Side-chain swaps in an antibody Fv against an IS110-like transposase protein

The target was a transposase IS110-like N-terminal domain-containing protein from Bacillales.

Target sequence: MMSIIAFDVSMGKSYMVIYNTSRCCVFEGEILHNKIHFEKLYQRIVALVQQDGHTPEIVFEATGVYSRQLERFMNDHGFPYCLLNPLESKLQTASMRMHKTDKSDAHVKNSYN

Starting Fv, numbered sequentially along each chain: VH: QVQLVQSGAEVKKPGASVKVSCKGSGYNFTKDPFHWVRQAPGQRLEWIGEINQGFKLKRYNQKFKGRVTLTVDISASTAYMELSSLRSEDTAVYYCARQTVIDGTIDIWGQGTLVTVSS VL: DVVMTQSPLSLPVTPGEPASISCRSSQSDLDSDGNEFVNWYLQKPGQSPQLLIYGLNNRASGVPDRFSGSGSGTDFTLKISRVEAEDVGVYYCMQKLFGKRTFGQGTKVEIK

Here is the predicted structure of the unmutated complex.
């Protein structure tokens, strides 16, 4: 089972969620599309590969202008990624965010932990 | 368990090139970051650069840009640092080193390779 | 680029007494994510450098608890609560910015 990194892409930033191979969320937060945050993202991806022995599955929407910097980052490093249409991307990241933000809340009971 | 073993000492003349090797065991040369650091006699440690072959990353200290080439031979489990246009001030011990998952920290070092540049 | 400045450059110590080594970064704005990690290394005579402290204040595996790191902003400190004879060598701080690494000049610790 691979680690998963999902991004909800916005102008100049993304909301990132990382699930490890045990389906545990190990990170949720904002990533700005700048050198500092891309360096941290590089280090996180490398650390996952060193721990898991596999490149994580990386998914986000192809929004053109807004996703361009993230796509360039992935291509520059040779990180494989899957592009989703806008609807698929919203469903994917919303599901992951609800799981994370729900752990002490009634939403945990309804559909997703 | 991870070990980095470097090639032996070298003596070079000014203007020549040197290629230092670093053979690793228990190290994934395809996807793991690999660093080079040097230390001239009585001087500070000086970072030369980083290579991560599998993720298309090479970074160089600007001081050495244009003179240093970092490469990896995956089949031989060996990293190389080549420094050209040698000067007397390039006389130093050259270390290879591993980066770990703990915050991208350089933690495991080879034994060092003395390169002496003298006329 | 970042410049790391250590003081003192030479530190003669008496065994059993505390020691403190300072390291200062030339980067003046440190709410930047790029300056959040300072590592400390010890190079014993004739040996390769060894990691002591990573990520500001975390001891590496096997490092005695007499070693501690602290600091914020541009100012960082390595403390040895009680110096032992085996602690002699040159101590280096190191900071990462944009994936590049910069070492301090080193502090030579020796028994007086």
């Amino acid at each position: 089972m691979m680690s998963i990194i999902a991004f909800d892409v916005s102008m100049g930033k993304s909301y990132m969620v990382i699930y490890n191979t045990s389906r545990c969320c190990v990170f949720e937060g904002e990533i700005l599309h700048n050198k500092i945050h891309f360096e941290k993202l590089y280090q996180r991806i490398v650390a996952l590969v060193q721990q898991d022995g596999h490149t994580p599955e990386i998914v986000f929407e192809a929004t053109g202008v807004y996703s361009r910097q993230l796509e360039r980052f992935m291509n520059d490093h040779g990180f494989p990624y899957c592009l989703l249409n806008p609807l698929e991307s919203k469903l994917q990241t919303a599901s992951m965010r609800m799981h994370k933000t729900d752990k002490s809340d009634a939403h945990v009971k309804n559909s997703y932990n | 368990q991870v070990q980095l073993v470097q090639s032996g000492a070298e003596v070079k003349k000014p203007g020549a090139s040197v290629k230092v090797s670093c053979k690793g065991s228990g190290y994934n040369f395809t996807k793991d970051p690999f660093h080079w650091v040097r230390q001239a006699p009585g001087q500070r440690l000086e970072w030369i650069g980083e290579i991560n072959q599998g993720f298309k990353l090479k970074r160089y200290n600007q001081k050495f840009k244009g003179r240093v080439t970092l490469t990896v031979d995956i089949s031989a489990s060996t990293a190389y640092m080549e420094l050209s246009s040698l000067r007397s001030e390039d006389t130093a011990v050259y270390y290879c080193a591993r980066q770990t998952v703990i915050d991208g920290t350089i933690d495991i070092w080879g034994q060092g390779t003395l390169v002496t540049v003298s006329s | 680029d970042v410049v790391m400045t250590q003081s003192p450059l030479s530190l003669p110590v008496t065994p059993g007494e505390p020691a403190s080594i300072s390291c200062r970064s030339s980067q003046s704005d440190l709410d930047s994510d790029g300056n959040e990690f300072v590592n400390w290394y010890l190079q014993k005579p004739g040996q390769s450098p060894q990691l002591l402290i990573y990520g500001l204040n975390n001891r590496a595996s096997g490092v005695p608890d007499r070693f501690s790191g602290s600091g914020s902003g541009t100012d960082f400190t390595l403390k040895i609560s009680r110096v032992e004879a085996e602690d002699v060598g040159v101590y280096y701080c190191m900071q990462k910015l944009f994936g590049k690494r910069t070492f301090g000049q080193g502090t030579k610790v020796e028994i007086k």

None of these antibodies was made or assayed; all structures and binding effects are predictions.

The first variant carried heavy Phe55→Val/Gln99→Tyr, and the call was that predicted binding went far down. In the starting design, heavy Phe55 lay against target Val49 and Phe79 and made a backbone hydrogen bond to target His77. Heavy Gln99 hydrogen-bonded to target Gln43 and, through its backbone, to target Gln50. The variant could not be placed reliably on the target. Valine may have been too small for the hydrophobic patch, or tyrosine too bulky for the polar site. The starting design remained the running best.

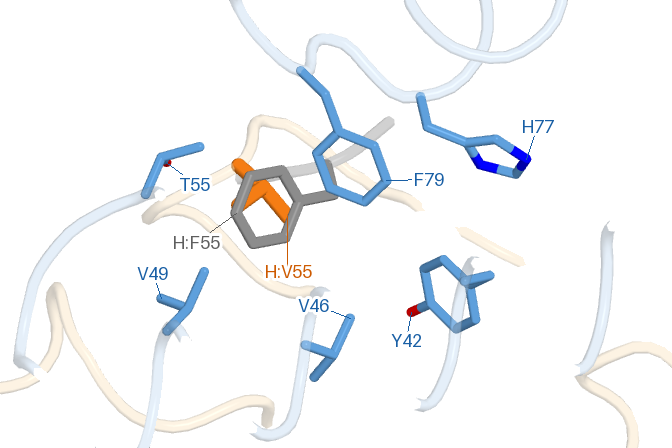
Heavy Phe55→Val near target Tyr42, Val46, Val49 and Phe79, with the old side chain gray, the new one orange and target residues blue. Each close-up shows one of several predicted models, with close polar atoms joined by dashes; the text follows the consensus of the predictions, so the two can differ.

The light Phe37→Tyr swap seemed to hurt predicted binding badly. Light Phe37 had no steady contact with the target, and the variant had no trustworthy bound structure, so the contacts did not explain why an added hydroxyl cost so much.

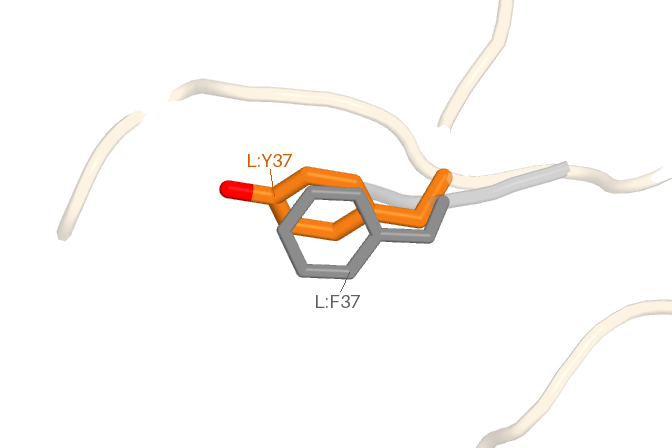
Light Phe37→Tyr, with the variant laid onto the earlier pose and no target residue close enough to draw.

Relative to the running best, heavy Val101→Tyr/light Lys96→Asn was predicted to strongly disfavor complex formation. Heavy Val101 had rested against target Gln50 and Gln51, while light Lys96 only grazed target Gln43. No dependable binding mode emerged. A large ring may not have fitted where valine sat, though the lost lysine could also have mattered.

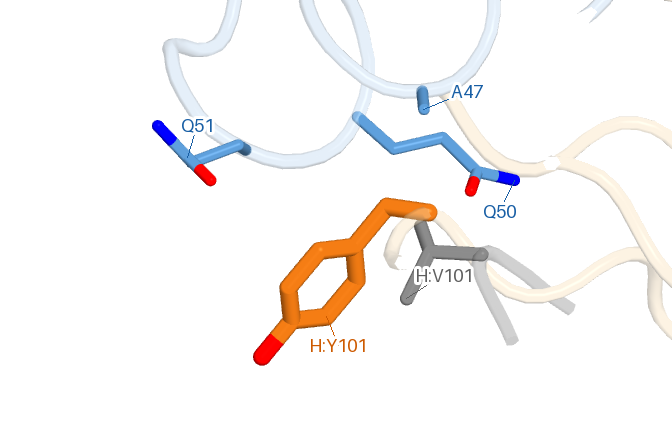
Heavy Val101→Tyr beside target Ala47, Gln50 and Gln51.

Following heavy Leu57→Ser/light Phe98→Leu, the antibody was expected to bind much less tightly. Heavy Leu57 had leaned on target Tyr42 and His77, and light Phe98 had covered target Lys35 and Ile36. The variant's position on the target was uncertain, but both swaps removed nonpolar surface, which plausibly loosened two separate patches at once.

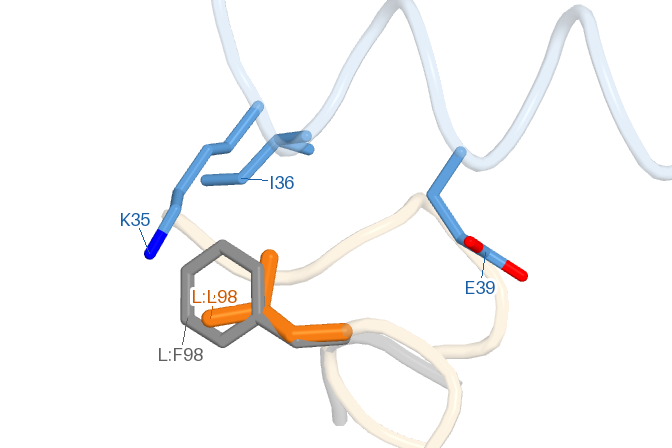
Light Phe98→Leu with target Lys35, Ile36 and Glu39.

Heavy Glu50→Met/Thr100→Tyr versus the running best gave a large predicted binding advantage to the running best. Heavy Glu50 had only brushed target Tyr42, as heavy Thr100 had target Gln50, and the variant yielded no reliable complex. Such faint contacts explained little, although they showed that a lightly engaged residue is not necessarily free to change.

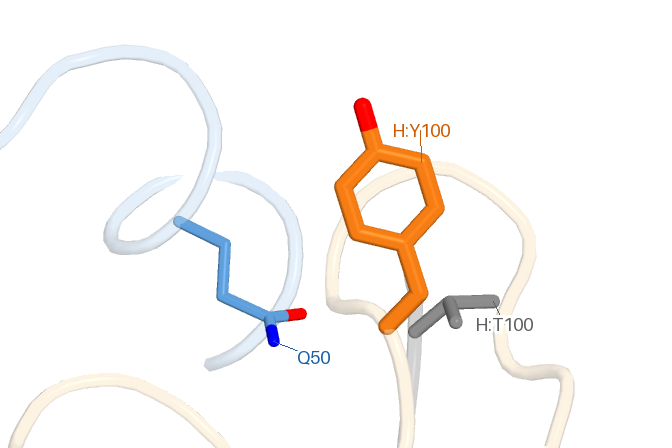
Heavy Thr100→Tyr near target Gln50, with the variant laid onto the earlier pose.

Computed binding strength for the heavy Pro33→Leu variant seemed far lower than for the running best. The proline had sat against target Val46, and no convincing placement was found with leucine. Proline is compact and restricts its own backbone, so the swap may have crowded the target helix or disturbed the shape of CDR-H1, the first heavy-chain binding loop.

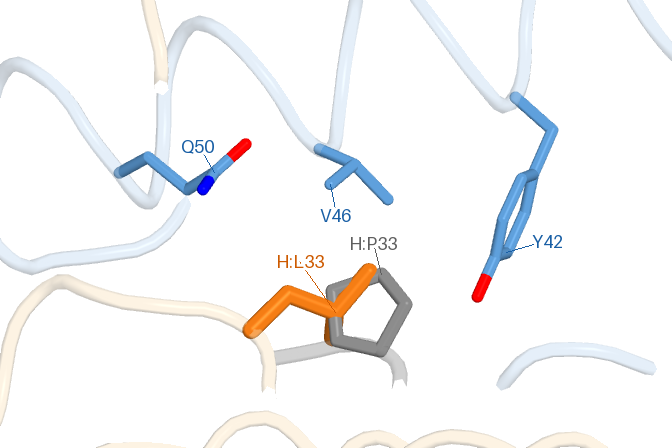
Heavy Pro33→Leu with target Tyr42, Val46 and Gln50.

For heavy Pro33→Val/Asn52→Phe, the call was that predicted binding went down. This variant replaced both the proline next to target Val46 and an asparagine that hydrogen-bonded to target Tyr42. Its contacts could not be read with confidence. A phenylalanine side chain cannot supply that hydrogen bond, but either swap could have caused the loss.

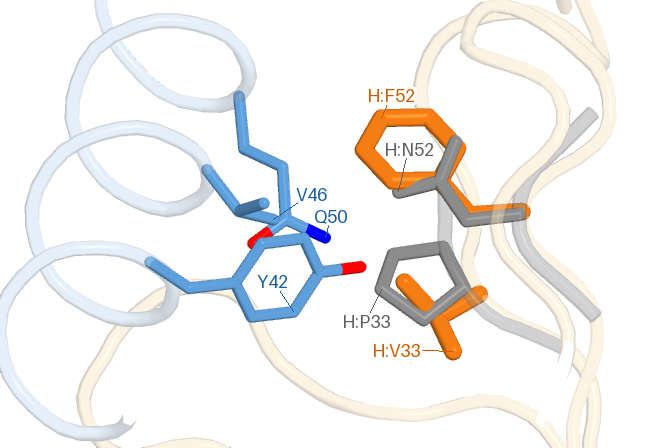
Heavy Pro33→Val/Asn52→Phe laid onto the earlier pose, near target Tyr42, Val46 and Gln50.

The heavy Asp32→Gln/light Asp29→Met change seemed to help predicted binding. Heavy Asp32 had scarcely reached target Gln50, whereas glutamine lay against it and hydrogen-bonded to the backbone of target Val46. Glutamine is longer, neutral and able to donate a hydrogen bond, which may have suited this helix better. Light position 29 made no steady target contact before or after, but an indirect contribution could not be excluded.

Elsewhere, heavy Phe55 gained contact with target Thr55, and light Phe37 and Leu97 with target Ile36. Heavy Lys31 left target Val49, and heavy Gln99 lost its backbone bond to target Gln50. Both swaps were carried forward in the new running best.

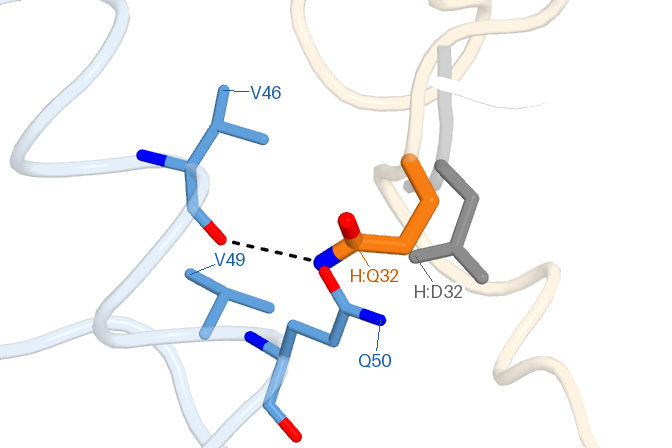
Heavy Asp32→Gln beside target Val46, Val49 and Gln50.

Relative to that running best, heavy Glu50→Ser/Arg59→Gly seemed to strongly disfavor the modelled complex. Heavy Glu50 by then hydrogen-bonded to target Tyr42, and heavy Arg59 formed a salt bridge with target Glu39. The variant had no credible bound arrangement. Serine was probably too short to keep the hydrogen bond, and glycine offered no charge for the bridge.

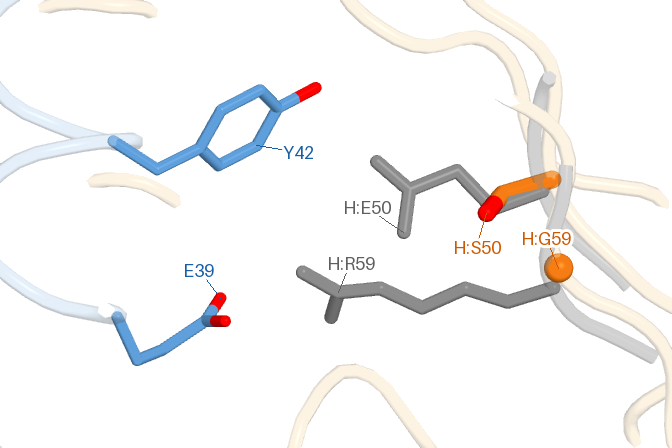
Heavy Glu50→Ser/Arg59→Gly laid onto the earlier pose, with target Glu39 and Tyr42.

Following heavy Val101→Ala, the antibody was predicted to bind more tightly. Alanine kept valine's contacts with target Ala47 and Gln50 and added a backbone hydrogen bond to that glutamine, although light Phe37 lost its packing against target Ile36. The smaller side chain probably let CDR-H3 approach the helix more closely, a reading consistent with the earlier loss when tyrosine occupied this position. The swap joined the running best.

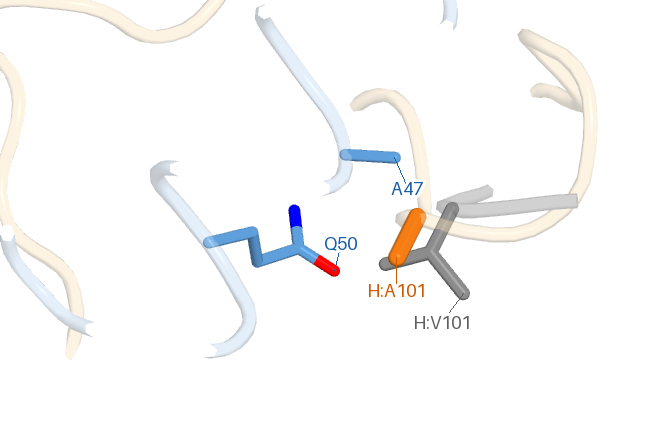
Heavy Val101→Ala with target Ala47 and Gln50.

Heavy Pro33→Leu/light Lys96→Asn versus the running best left the running best with a wide advantage in predicted binding. Leucine still touched target Val46, and light position 96 went from no steady contact to skimming target Glu39. However, hydrogen bonds disappeared between heavy Lys31 and target Thr55, heavy Gln32 and target Val46, and heavy Asn52 and target Tyr42. Heavy Lys31 instead met target Gln50, Gln51 and Gly53. Since leucine had also fared badly alone, this suggested that the proline helped position its neighbors.

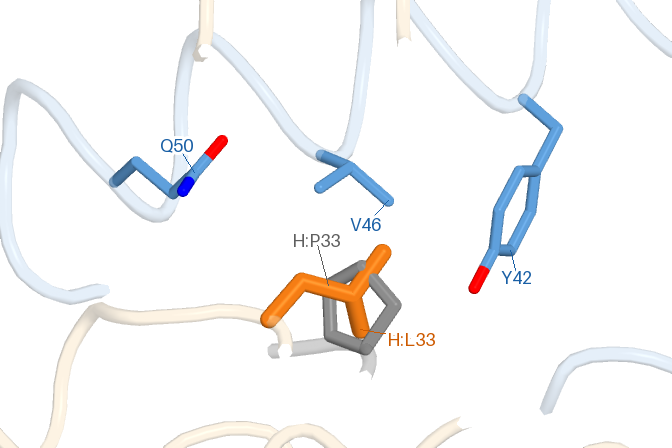
Heavy Pro33→Leu among target Tyr42, Val46 and Gln50.

Predicted binding strength for the light Ser32→Gly/Phe37→Tyr variant seemed higher than for the running best. Glycine gave up serine's faint contact with target His37. Tyrosine grazed target Ile36 as well as target Lys40, which phenylalanine had already brushed. The larger changes lay elsewhere: light Glu36 replaced light Asp33 in a salt bridge with target Lys40, heavy Phe55 settled against target Tyr42, and the backbone of heavy Gly104 hydrogen-bonded to target Gln43.

The same tyrosine had been very costly alone in the starting design. Glycine's flexibility may have let CDR-L1 accommodate it, or the swaps adopted in between may have changed its surroundings. Both swaps were kept in the running best.

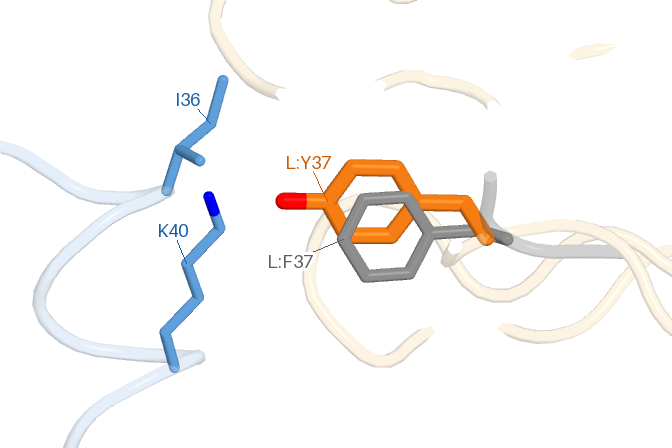
Light Phe37→Tyr near target Ile36 and Lys40.

The call for heavy Gly104→Met/light Asp31→Glu was that computed binding fell steeply. Methionine lay against target Gln43 in place of glycine's backbone hydrogen bond. Light Glu31 rested on target Ile36, where aspartate had only skimmed that residue and target His37. Meanwhile, heavy Lys31 and Gln32 lost their hydrogen bonds to target Thr55 and Val46, and heavy Phe55 left target Tyr42. The added bulk may have bought local packing at the expense of the overall fit.

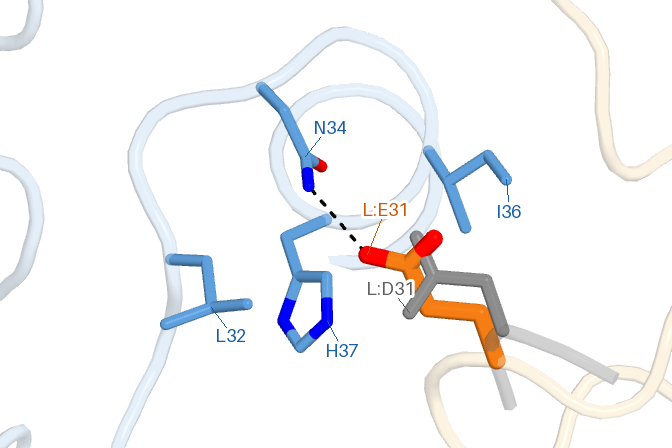
Light Asp31→Glu with target Leu32, Asn34, Ile36 and His37.

The heavy Ile106→Met/light Lys96→Asn change seemed to hurt modelled binding severely. Neither position steadily touched the target before or after, so the effect was presumably indirect. Light Asp33 regained its salt bridge with target Lys40, but heavy Phe55 came away from target Tyr42, Ile45 and Val46. Every variant containing light Lys96→Asn did far worse, which cast suspicion on that swap without isolating it.

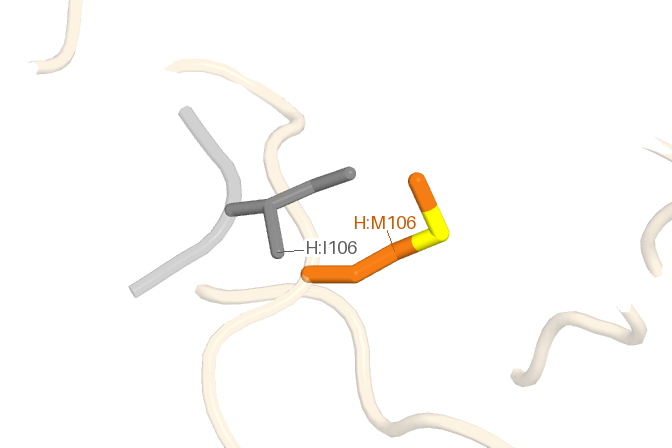
Heavy Ile106→Met, with no target residue close enough to draw.

Relative to the running best, light Asp31→Glu alone was predicted to disfavor complex formation. The longer side chain exchanged marginal contacts with target Ile36 and His37 for a salt bridge with target Lys40, and heavy Gln32 gained a hydrogen bond to target Gln50. Against that, heavy Phe55 lost target Tyr42 and Ile45, and heavy Gly104 lost its bond to target Gln43. The gains apparently did not repay those losses. The drop was milder than with heavy Gly104→Met included, suggesting that methionine had added harm of its own.

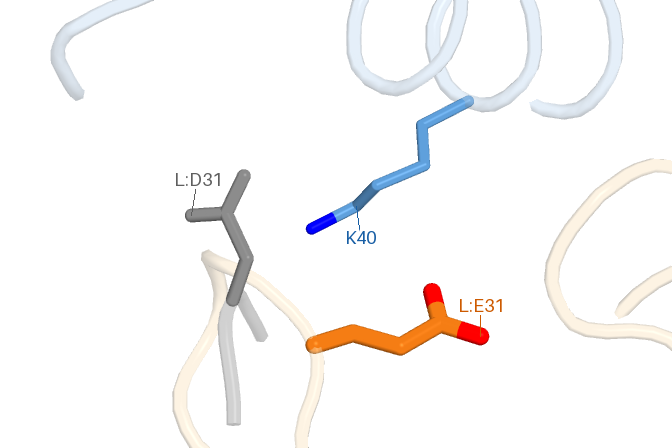
Light Asp31→Glu near target Lys40, with the old binder laid onto the new pose.

The best design overall combined heavy Asp32→Gln/Val101→Ala with light Asp29→Met/Ser32→Gly/Phe37→Tyr. Its predicted binding was far better than that of the starting design, and its interface was modelled with moderate confidence.

Final Fv: VH: QVQLVQSGAEVKKPGASVKVSCKGSGYNFTKQPFHWVRQAPGQRLEWIGEINQGFKLKRYNQKFKGRVTLTVDISASTAYMELSSLRSEDTAVYYCARQTAIDGTIDIWGQGTLVTVSS VL: DVVMTQSPLSLPVTPGEPASISCRSSQSMLDGDGNEYVNWYLQKPGQSPQLLIYGLNNRASGVPDRFSGSGSGTDFTLKISRVEAEDVGVYYCMQKLFGKRTFGQGTKVEIK

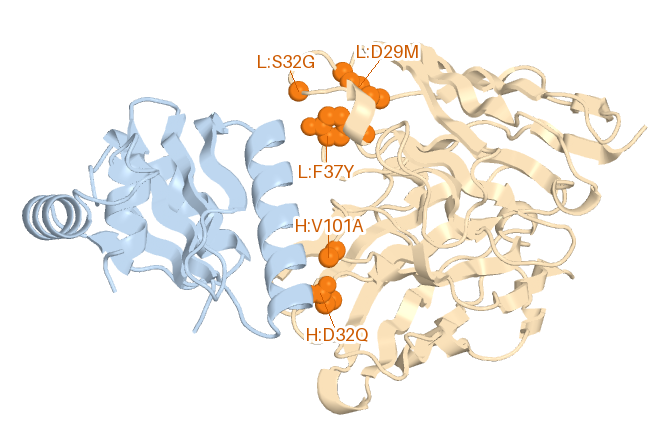
The whole final complex, with the target pale blue, the binder pale orange and side chains that differ from the start as orange spheres.

The predictions favored a hydrophobic center built on aromatic heavy Phe55, which lay against target Tyr42, Ile45, Val46, Val49, Thr55 and Phe79. Around it, compact heavy Pro33 met target Val46, nonpolar heavy Leu57 met target Tyr42 and His77, and heavy Lys56 lay along target His77 and Gly78. Aromatic light Phe98 covered a second patch at target Lys35 and Ile36.

They also favored matched polar partners: heavy Glu50 and Asn52 for target Tyr42, heavy Gln99 for target Gln43, heavy Lys31 for target Thr55, and heavy Gln32 for the backbone of target Val46. Positive heavy Arg59 paired with target Glu39, and negative light Glu36 with target Lys40. Small residues seemed best at heavy 101 and 104, where the backbone made the hydrogen bonds. Many of these preferences rested on paired swaps and so remained inferences.

The predictions argued against replacing heavy Pro33, adding bulk to CDR-H3, trimming the hydrophobic anchors or lengthening light Asp31, and more tentatively against light Lys96→Asn. Light Tyr37 was favored only alongside light Gly32 in an already improved design. A new contact, even a salt bridge, did not improve predicted binding when heavy Phe55 lost part of its packing at the same time.